Nanobody substitutions against ribosomal protein mL53

The target was the large ribosomal subunit protein mL53 from Oomycota.

Target sequence: MAARDVIRFLKKAEISFSSFDSRATGACEFYRQLNATKTKKVNPKCEVVYNVAVHGKSDPLIKLTFINDKQEKYHVPGRDVRDIFNDIEYHCSQIESDLEAQGKSMD

Starting nanobody, numbered sequentially rather than by an antibody scheme: EVQLVESGGGLVQPGGSLRLSCAASGFTVSLRSLSWVRQAPGKGLEWIGRIESEGDIYYNPSLKSLVTISRDNSKNTLYLQMNSLRAEDTATYYCARSRITSYELAYWGQGTTVTVSS

A model of the two together, with the target as the first chain:
């Protein structure tokens, strides 16, 4: 899934990492893709937040609040952005399936 | 309610051209991946191509020279232009929408029938 697809399922995304943390490349790229103007236009109501973290104190972290109000945390040290999106895709697919079971669509 | 309604089918002579329309309701076509698929009588489904939300278009390589996919976002409508039609292009033509989380085609129109015959 691309960032434009994932943002449709989100109310909020909080991405925490230190810019000095070499393990944060994936989290940083995830933030950049989600925060892009084109992506935000798809779901302007989704809040996308970067939190500065102190290097050496905590792992790069992604916290998501989904449109069904479920919250998930993803600890992503050394994870590339594609793998991060794959992990999130699982929960997005569950939400879409739940809506389909109710006769509804994401639009 | 998601709806897809194909139109523009009919009888056409070999070598002719035809433009099919797919009017969408219940969603915005520019925000979704949409496909054209056809089924010849007694045959399986054949994927024709798709247009992605960002406007990129992908075609079945065997049909690429015969078809053009486009959309009109102001009319919420998808189009299939077909040229140089042959008898083997006789089929029911469907437009379909995938799920967001996969390329599985989950929402289908009823189809429009194209007959290519002398």
């Amino acid at each position: 899934m691309a960032a434009r697809d994932v943002i449709r399922f989100l109310k909020k995304a909080e991405i925490s990492f230190s810019s000095f943390d070499s393990r944060a490349t994936g989290a940083c790229e995830f933030y950049r893709q989600l925060n892009a103007t084109k992506t935000k236009k798809v779901n302007p109501k989704c809040e996308v937040v970067y939190n500065v973290a102190v290097h050496g104190k905590s792992d790069p972290l992604i916290k998501l609040t989904f449109i069904n109000d479920k919250q998930e945390k993803y600890h992503v040290p050394g994870r590339d952005v594609r793998d991060i999106f794959n992990d999130i895709e699982y929960h997005c697919s569950q939400i879409e399936s739940d809506l389909e079971a109710q006769g509804k669509s994401m639009d | 309610e998601v709806q897809l309604v194909e139109s523009g089918g009919g009888l056409v002579q070999p070598g002719g051209s035809l433009r099919l329309s797919c009017a969408a309701s219940g969603f915005t076509v520019s925000l979704r991946s949409l496909s054209w698929v056809r089924q010849a009588p007694g045959k399986g489904l054949e994927w024709i191509g798709r247009i992605e939300s960002e406007g990129d278009i992908y075609y079945n390589p065997s049909l690429k020279s015969l078809v053009t996919i486009s959309r009109d976002n102001s009319k919420n409508t998808l189009y299939l232009q077909m040229n140089s039609l042959r008898a083997e292009d006789t089929a029911t033509y469907y437009c379909a929408r995938s799920r967001i989380t996969s390329y599985e085609l989950a929402y289908w129109g009823q189809g429009t029938t194209v007959t290519v015959s002398s």

All structures and binding effects described here came from computation, and none was measured.

The first variant changed Ser33 to Tyr in the binder's CDR1. The starting design had no reliable placement on the target, so the serine had no assignable contacts. Predicted affinity stayed about level, and the substitution was not kept. The placement remained uncertain, suggesting that an aromatic ring here was not enough to anchor the nanobody.

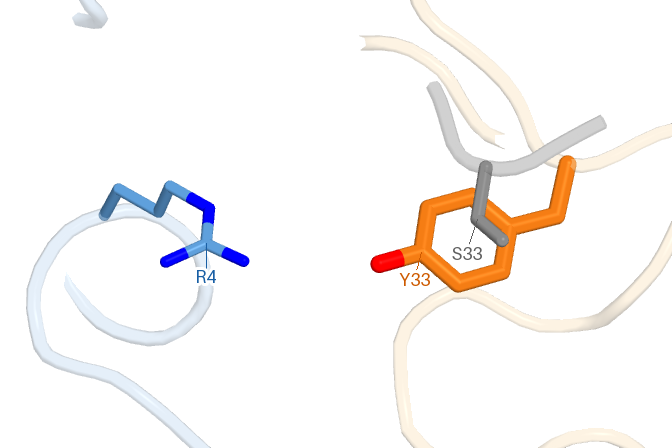
Ser33 to Tyr, with the old side chain in gray, the new one in orange and target Arg4 in blue. In every panel, a dashed line is a polar contact in that particular model; a bond that most other predictions lack is treated as absent in the text.

In CDR3, Arg99 to Gly removed a long, positive side chain whose partners were likewise unknown. This variant scored below the incumbent, the best design so far. No clear binding mode emerged, so lost charge and a floppier loop were only possible explanations.

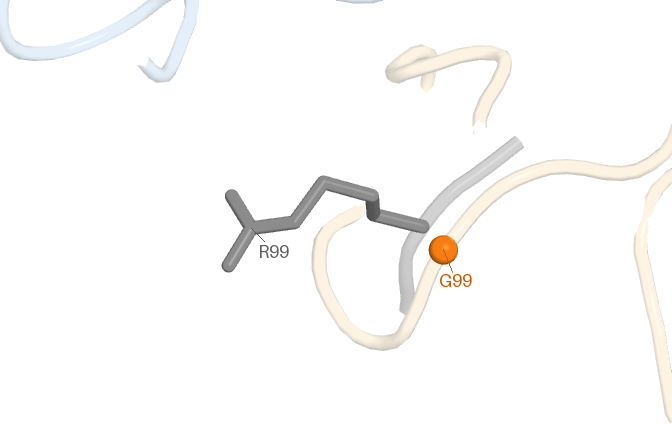
Arg99 to Gly, with the old binder laid onto the new pose and no target residue near enough to draw.

Arg97 to Lys exchanged another CDR3 arginine with undefined contacts for a residue of the same charge. Predicted affinity fell. The complex was still unsettled, but the result hinted that arginine's reach or its broad hydrogen-bonding group mattered beyond charge alone.

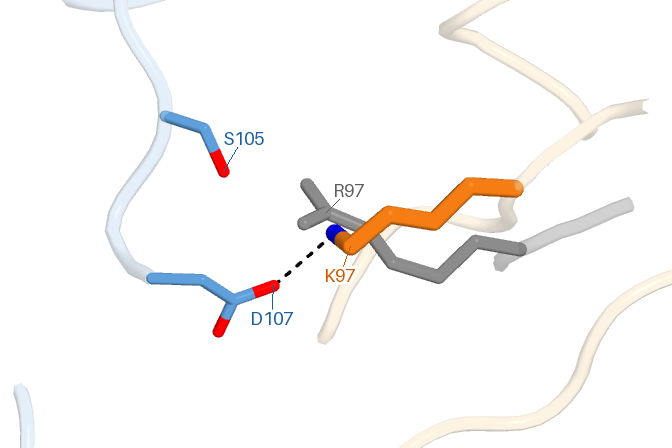
Arg97 to Lys, shown with target Ser105 and Asp107.

Leu31 to Ile moved the branch point of a hydrophobic CDR1 side chain that had no established partner. The variant scored about even with the incumbent and was set aside. Ile31 made a backbone hydrogen bond to target Arg8, a kind of contact that needs no particular side chain.

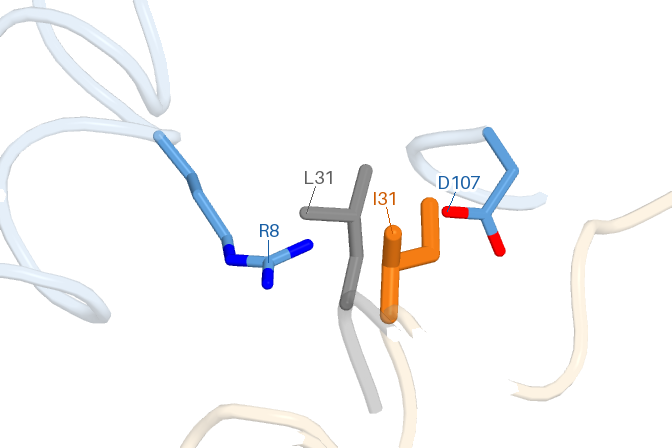
Leu31 to Ile, shown with target Arg8 and Asp107.

Thr101 to His put an imidazole ring in place of a small, branched CDR3 residue, again with no known contacts. It scored below the incumbent. The histidine could not be placed with confidence, though one plausible reading was that a ring suited this spot less well than threonine.

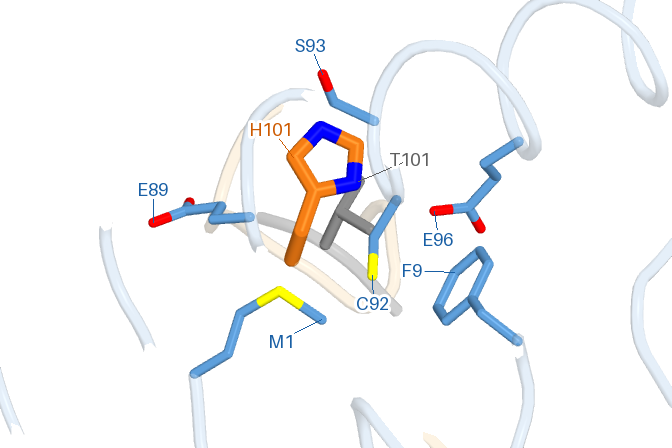
Thr101 to His among target Met1, Phe9, Glu89, Cys92, Ser93 and Glu96.

In CDR2, Ser53 to Ala removed a hydroxyl with no identified partner. Predicted affinity was essentially unchanged, and the starting design remained the incumbent. Ala53 made no consistent contact with the target, in keeping with a hydroxyl that was dispensable in this background.

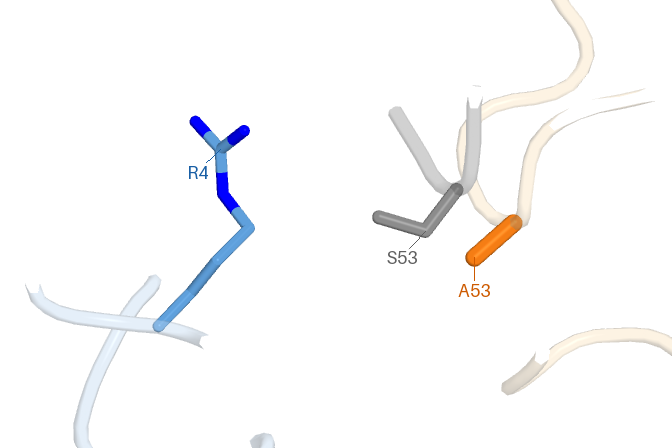
Ser53 to Ala, shown with target Arg4.

The next variant combined Ser33 to Tyr in CDR1 with Ser98 to Ala in CDR3, neither serine having defined contacts. Predicted affinity rose sharply, and both substitutions were carried forward in a new incumbent with an interpretable interface. Yet Tyr33 only grazed target Arg4, and Ala98 had no lasting target contact, so their own contacts did not explain the gain. Since Tyr33 alone had made no difference, Ala98 appeared necessary, either by itself or together with the tyrosine. It may have favored a CDR3 shape that presented its neighbors to the target.

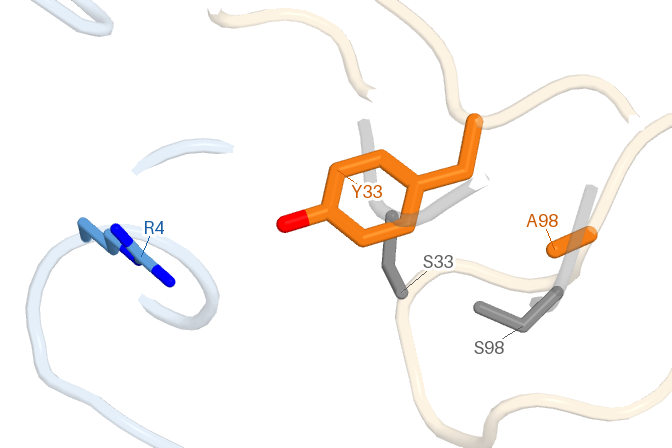
Ser33 to Tyr and Ser98 to Ala, shown with target Arg4.

Thr101 to Glu was made on this new background. The threonine nestled against target Met1, Phe9, Cys92, Ser93 and Glu96, and hydrogen-bonded to Glu96 through both its backbone and its side chain. The variant scored far below the incumbent and lost its defined binding mode. A longer, negative side chain was probably a poor match for a snug, partly hydrophobic site bordered by another glutamate.

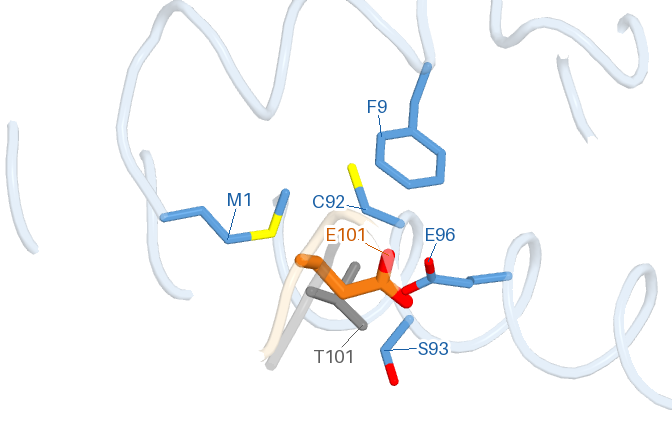
Thr101 to Glu laid onto the earlier design's pose, with target Met1, Phe9, Cys92, Ser93 and Glu96.

Arg32 to Tyr in CDR1 came together with Ile100 to Trp in CDR3. Arg32 had a hydrogen bond to target Ser105 and a salt bridge to Asp107, but lay near the like charge of target Arg8. Ile100 rested against target Asp5, Arg8, Phe9 and Met106, with a backbone hydrogen bond to Glu96. Predicted affinity fell steeply.

Tyr32 hydrogen-bonded to target Ser105 and Asp107 and packed against the latter, while Trp100 kept the isoleucine's contacts except for Asp5. Elsewhere, binder Tyr103 gained a hydrogen bond to target Asp5, and binder Ala106 lost contact with target Glu100. The bulky indole may have shifted CDR3, but the two substitutions' effects could not be separated.

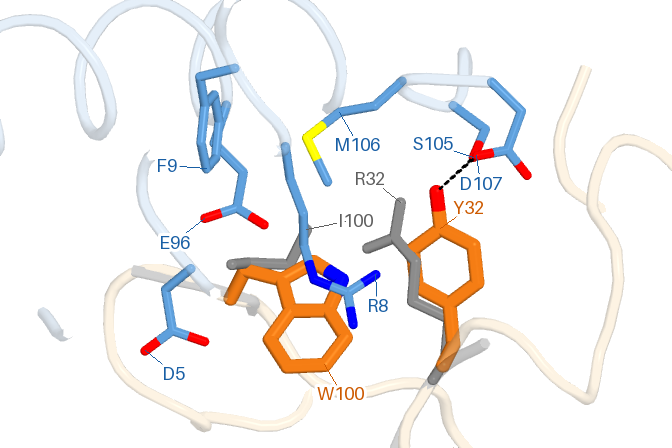
Ile100 to Trp and Arg32 to Tyr, with target Asp5, Arg8, Phe9, Glu96 and Ser105 through Asp107.

Another pair was Glu54 to Trp in CDR2 and Thr101 to Asn. Glu54 formed a salt bridge with target Arg4, and Thr101 occupied the site by target Phe9 and Glu96. The result scored far below the incumbent, with no dependable placement. Removing the acid ruled out that salt bridge, and asparagine lacks threonine's methyl group for packing, so either change could have been costly.

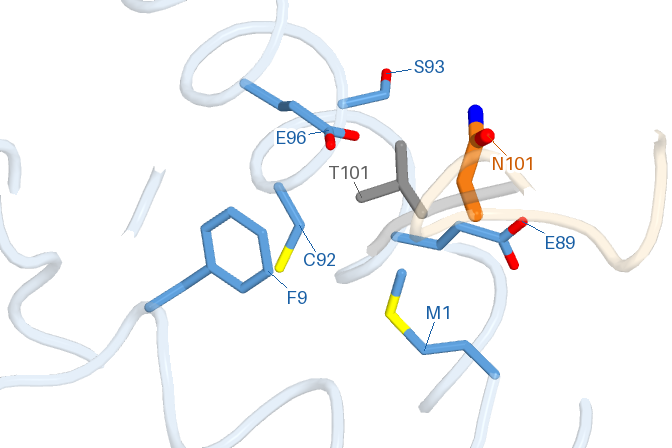
Thr101 to Asn among target Met1, Phe9, Glu89, Cys92, Ser93 and Glu96.

Gly26 to Arg in CDR1 and Ser53 to Arg in CDR2 added positive charge at the edges of the interface, where Gly26 brushed target Ser105 and Ser53 lightly touched target Arg8. There was a large fall in predicted affinity, and the pose became uncertain. Arg53 might have been repelled by target Arg4 and Arg8, although replacing the glycine could also have strained CDR1.

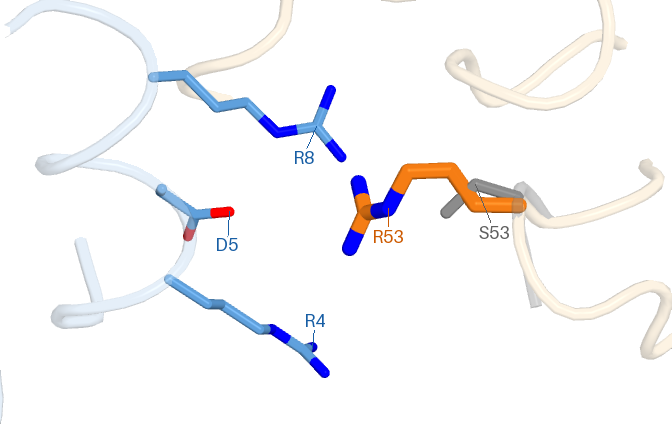
Ser53 to Arg laid onto the earlier design's pose, with target Arg4, Asp5 and Arg8.

Arg32 to Ala with Thr101 to Trp shortened the residue that reached target Ser105 and Asp107 and enlarged the one bonded to target Glu96. This combination scored far below the incumbent and gave no trustworthy contacts. Crowding at binder position 101 would fit the earlier histidine result, but the missing Arg32 bonds may have contributed too.

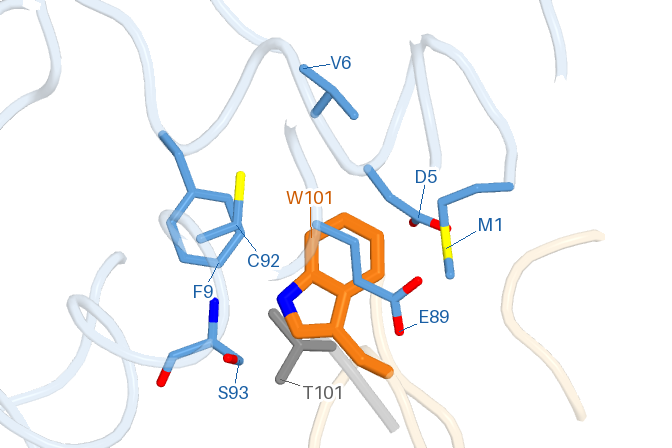
Thr101 to Trp among target Met1, Asp5, Val6, Phe9, Glu89, Cys92 and Ser93.

Within CDR1, Phe27 to Tyr was paired with Arg32 to His. Phe27 skimmed target Ser105 and Asp107, the same residues that Arg32 bonded to. Predicted affinity fell.

Tyr27 made only glancing contacts with target Ser105 through Asp107, and His32 hydrogen-bonded to the backbone of target Met106. Binder Thr28 and Tyr103 gained hydrogen bonds to target Asp107 and Asp5, respectively. However, binder Arg99 lost its salt bridge to target Glu96, and binder Ala106 and Tyr107 stopped packing against target Glu100 and Gly103. The new bonds apparently did not make up for the losses in CDR3 and at position 32.

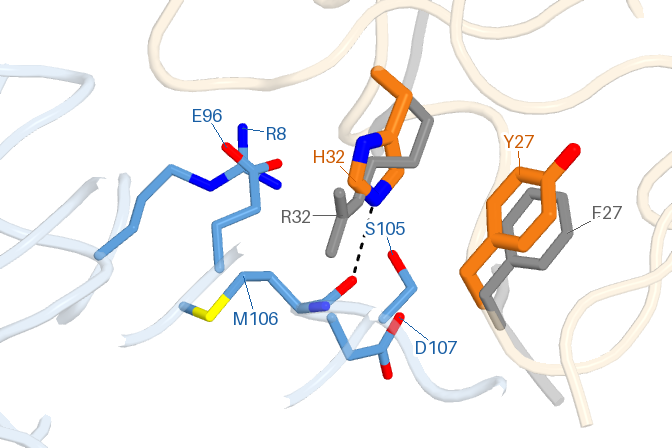
Arg32 to His and Phe27 to Tyr, with target Arg8, Glu96, Ser105, Met106 and Asp107.

Arg32 to Ala was then combined with Arg99 to Lys. While Arg32 engaged the target's C-terminal tail, Arg99 lay along a target helix, hydrogen-bonding to Ser93 and Ser97 and forming both packing contacts and salt bridges with Glu96 and Glu100. The variant scored far below the incumbent and could not be positioned reliably. Lysine keeps the charge but would probably struggle to span that network, though its share of the loss was not isolated.

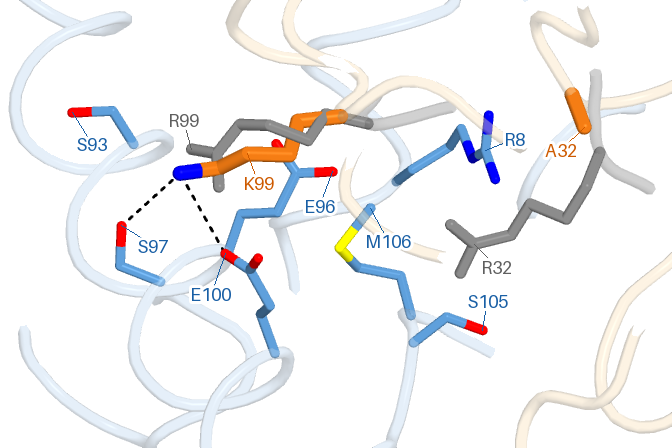
Arg99 to Lys and Arg32 to Ala, with target Arg8, Ser93, Glu96, Ser97, Glu100, Ser105 and Met106.

Tyr103 to Gly removed a CDR3 ring that had no persistent contact with the target. Predicted affinity rose, and this variant became the incumbent. The glycine found no steady partner either, while binder Arg99 lost its salt bridge to target Glu96 and binder Ala106 its packing against target Glu100. The contacts therefore did not account for the improvement. Glycine may simply have let the loop turn more comfortably.

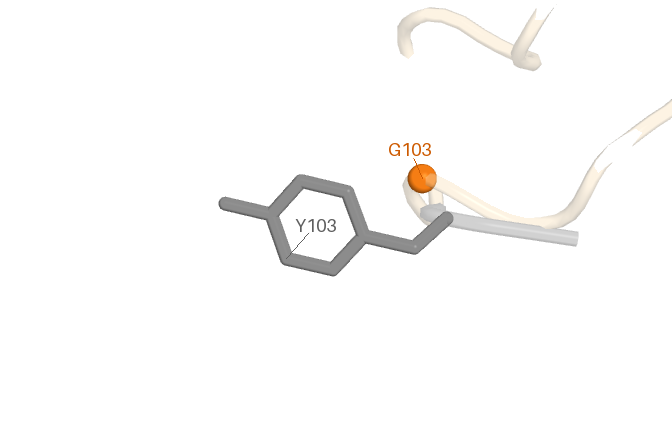
Tyr103 to Gly in the binder, with no target residue near enough to draw.

Ser53 to Gly trimmed a CDR2 residue that by now had no regular target contact. It scored below the new incumbent. Gly53 was equally uninvolved, leaving no explanation at the interface. Because alanine had been tolerated earlier, albeit in a different background, extra backbone freedom seemed a likelier cause than the missing hydroxyl.

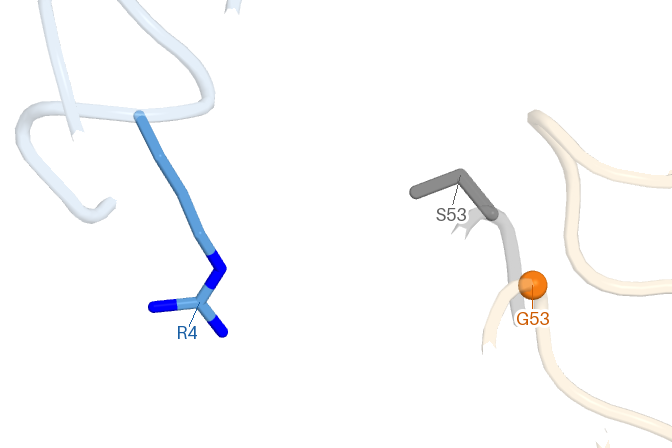
Ser53 to Gly, shown with target Arg4.

Ser53 to Asp was tried alongside Arg97 to Lys. The serine had no stable partner, whereas binder Arg97 hydrogen-bonded to target Ser105. Predicted affinity fell a long way, and no clear pose remained. Lys97 had already been unfavorable alone in the starting design, making it a reasonable suspect without clearing the aspartate.

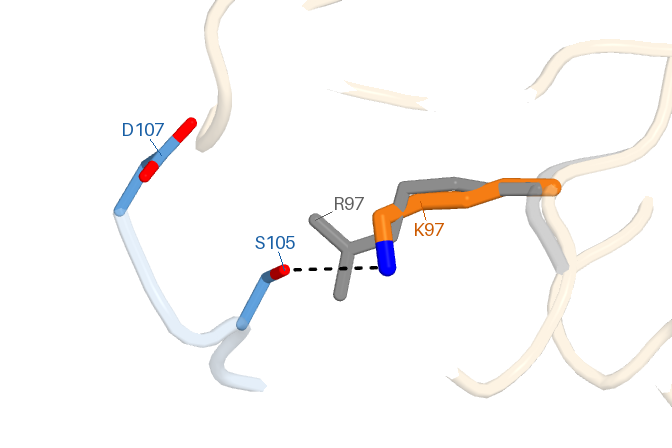
Arg97 to Lys beside target Ser105 and Asp107.

Arg97 to Gln and Thr101 to Pro altered the CDR3 residues that hydrogen-bonded to target Ser105 and Glu96, respectively. The pair scored far below the incumbent, and its contacts were unresolved. Proline has neither a backbone NH nor a hydroxyl to offer a glutamate, and glutamine is shorter than arginine and uncharged, so both changes could have hurt.

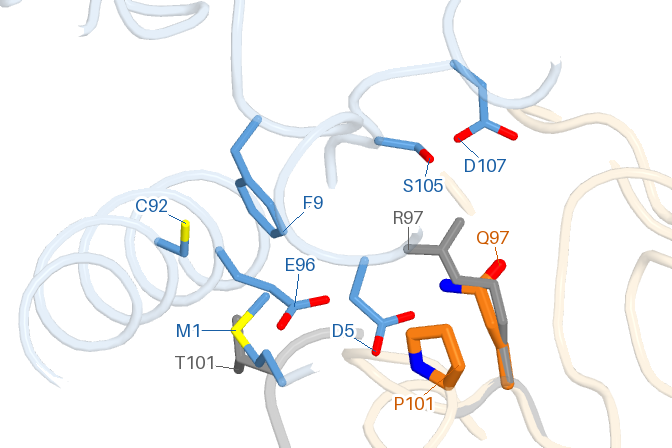
Thr101 to Pro and Arg97 to Gln laid onto the earlier design's pose, with target residues including Phe9, Cys92, Glu96 and Ser105.

Arg32 to Trp replaced the CDR1 residue that bonded to target Ser105 and Asp107 while sitting close to the positive target Arg8. This variant scored above the incumbent and was kept. Trp32 packed against target Arg8, Met106 and Asp107 and hydrogen-bonded to Asp107. Trading charge repulsion for broad packing probably outweighed the lost salt bridge and Ser105 bond. Tyrosine, histidine and alanine had removed the charge too, but they offer less surface and had only been tried alongside other substitutions.

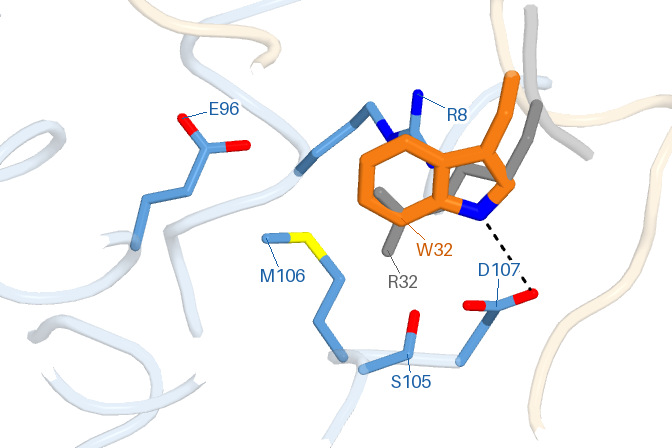
Arg32 to Trp, with target Arg8, Glu96, Ser105, Met106 and Asp107.

The best design overall thus carried Arg32 to Trp, Ser33 to Tyr, Ser98 to Ala and Tyr103 to Gly. It scored far above the starting nanobody and had a confidently predicted interface.

Its sequence was: EVQLVESGGGLVQPGGSLRLSCAASGFTVSLWYLSWVRQAPGKGLEWIGRIESEGDIYYNPSLKSLVTISRDNSKNTLYLQMNSLRAEDTATYYCARARITSGELAYWGQGTTVTVSS

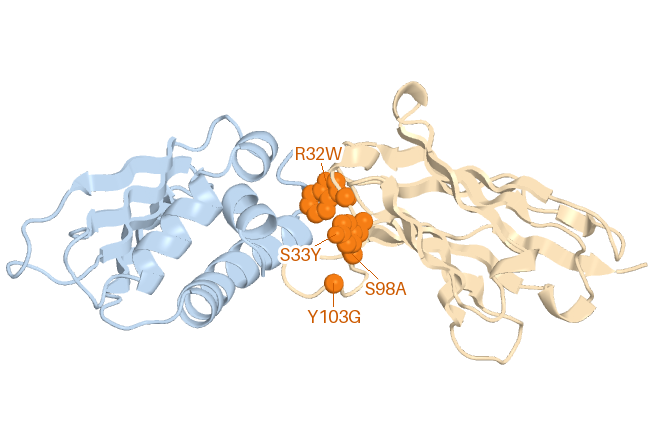
The whole final complex, with the target in pale blue, the binder in pale orange and side chains that differ from the start as orange spheres.

The predictions favored a binder whose CDR3 carried most of the interface. They called for arginine at 99 to engage target Ser93, Ser97 and Glu100, a moderately sized hydrophobe such as isoleucine at 100 against target Phe9 and Met106, and a compact threonine at 101 that could both pack and hydrogen-bond to target Glu96. The target's tail, from Gly103 to Asp107, was held by binder Val2, Thr28, Leu31, Arg97 and Tyr107, together with a large, neutral aromatic hydrogen-bond donor, tryptophan, at 32. An acid at binder position 54 complemented target Arg4.

Away from the main contacts, the predictions preferred a binder with Ala98 alongside Tyr33, glycine at 103 and a small residue other than glycine at 53, probably for reasons of loop shape. The clearest things to avoid were replacing the binder's Thr101 and shortening its Arg97 or Arg99. Extra bulk at 100, charge at 53 and loss of the acid at 54 also looked unfavorable, though that evidence came only from paired substitutions.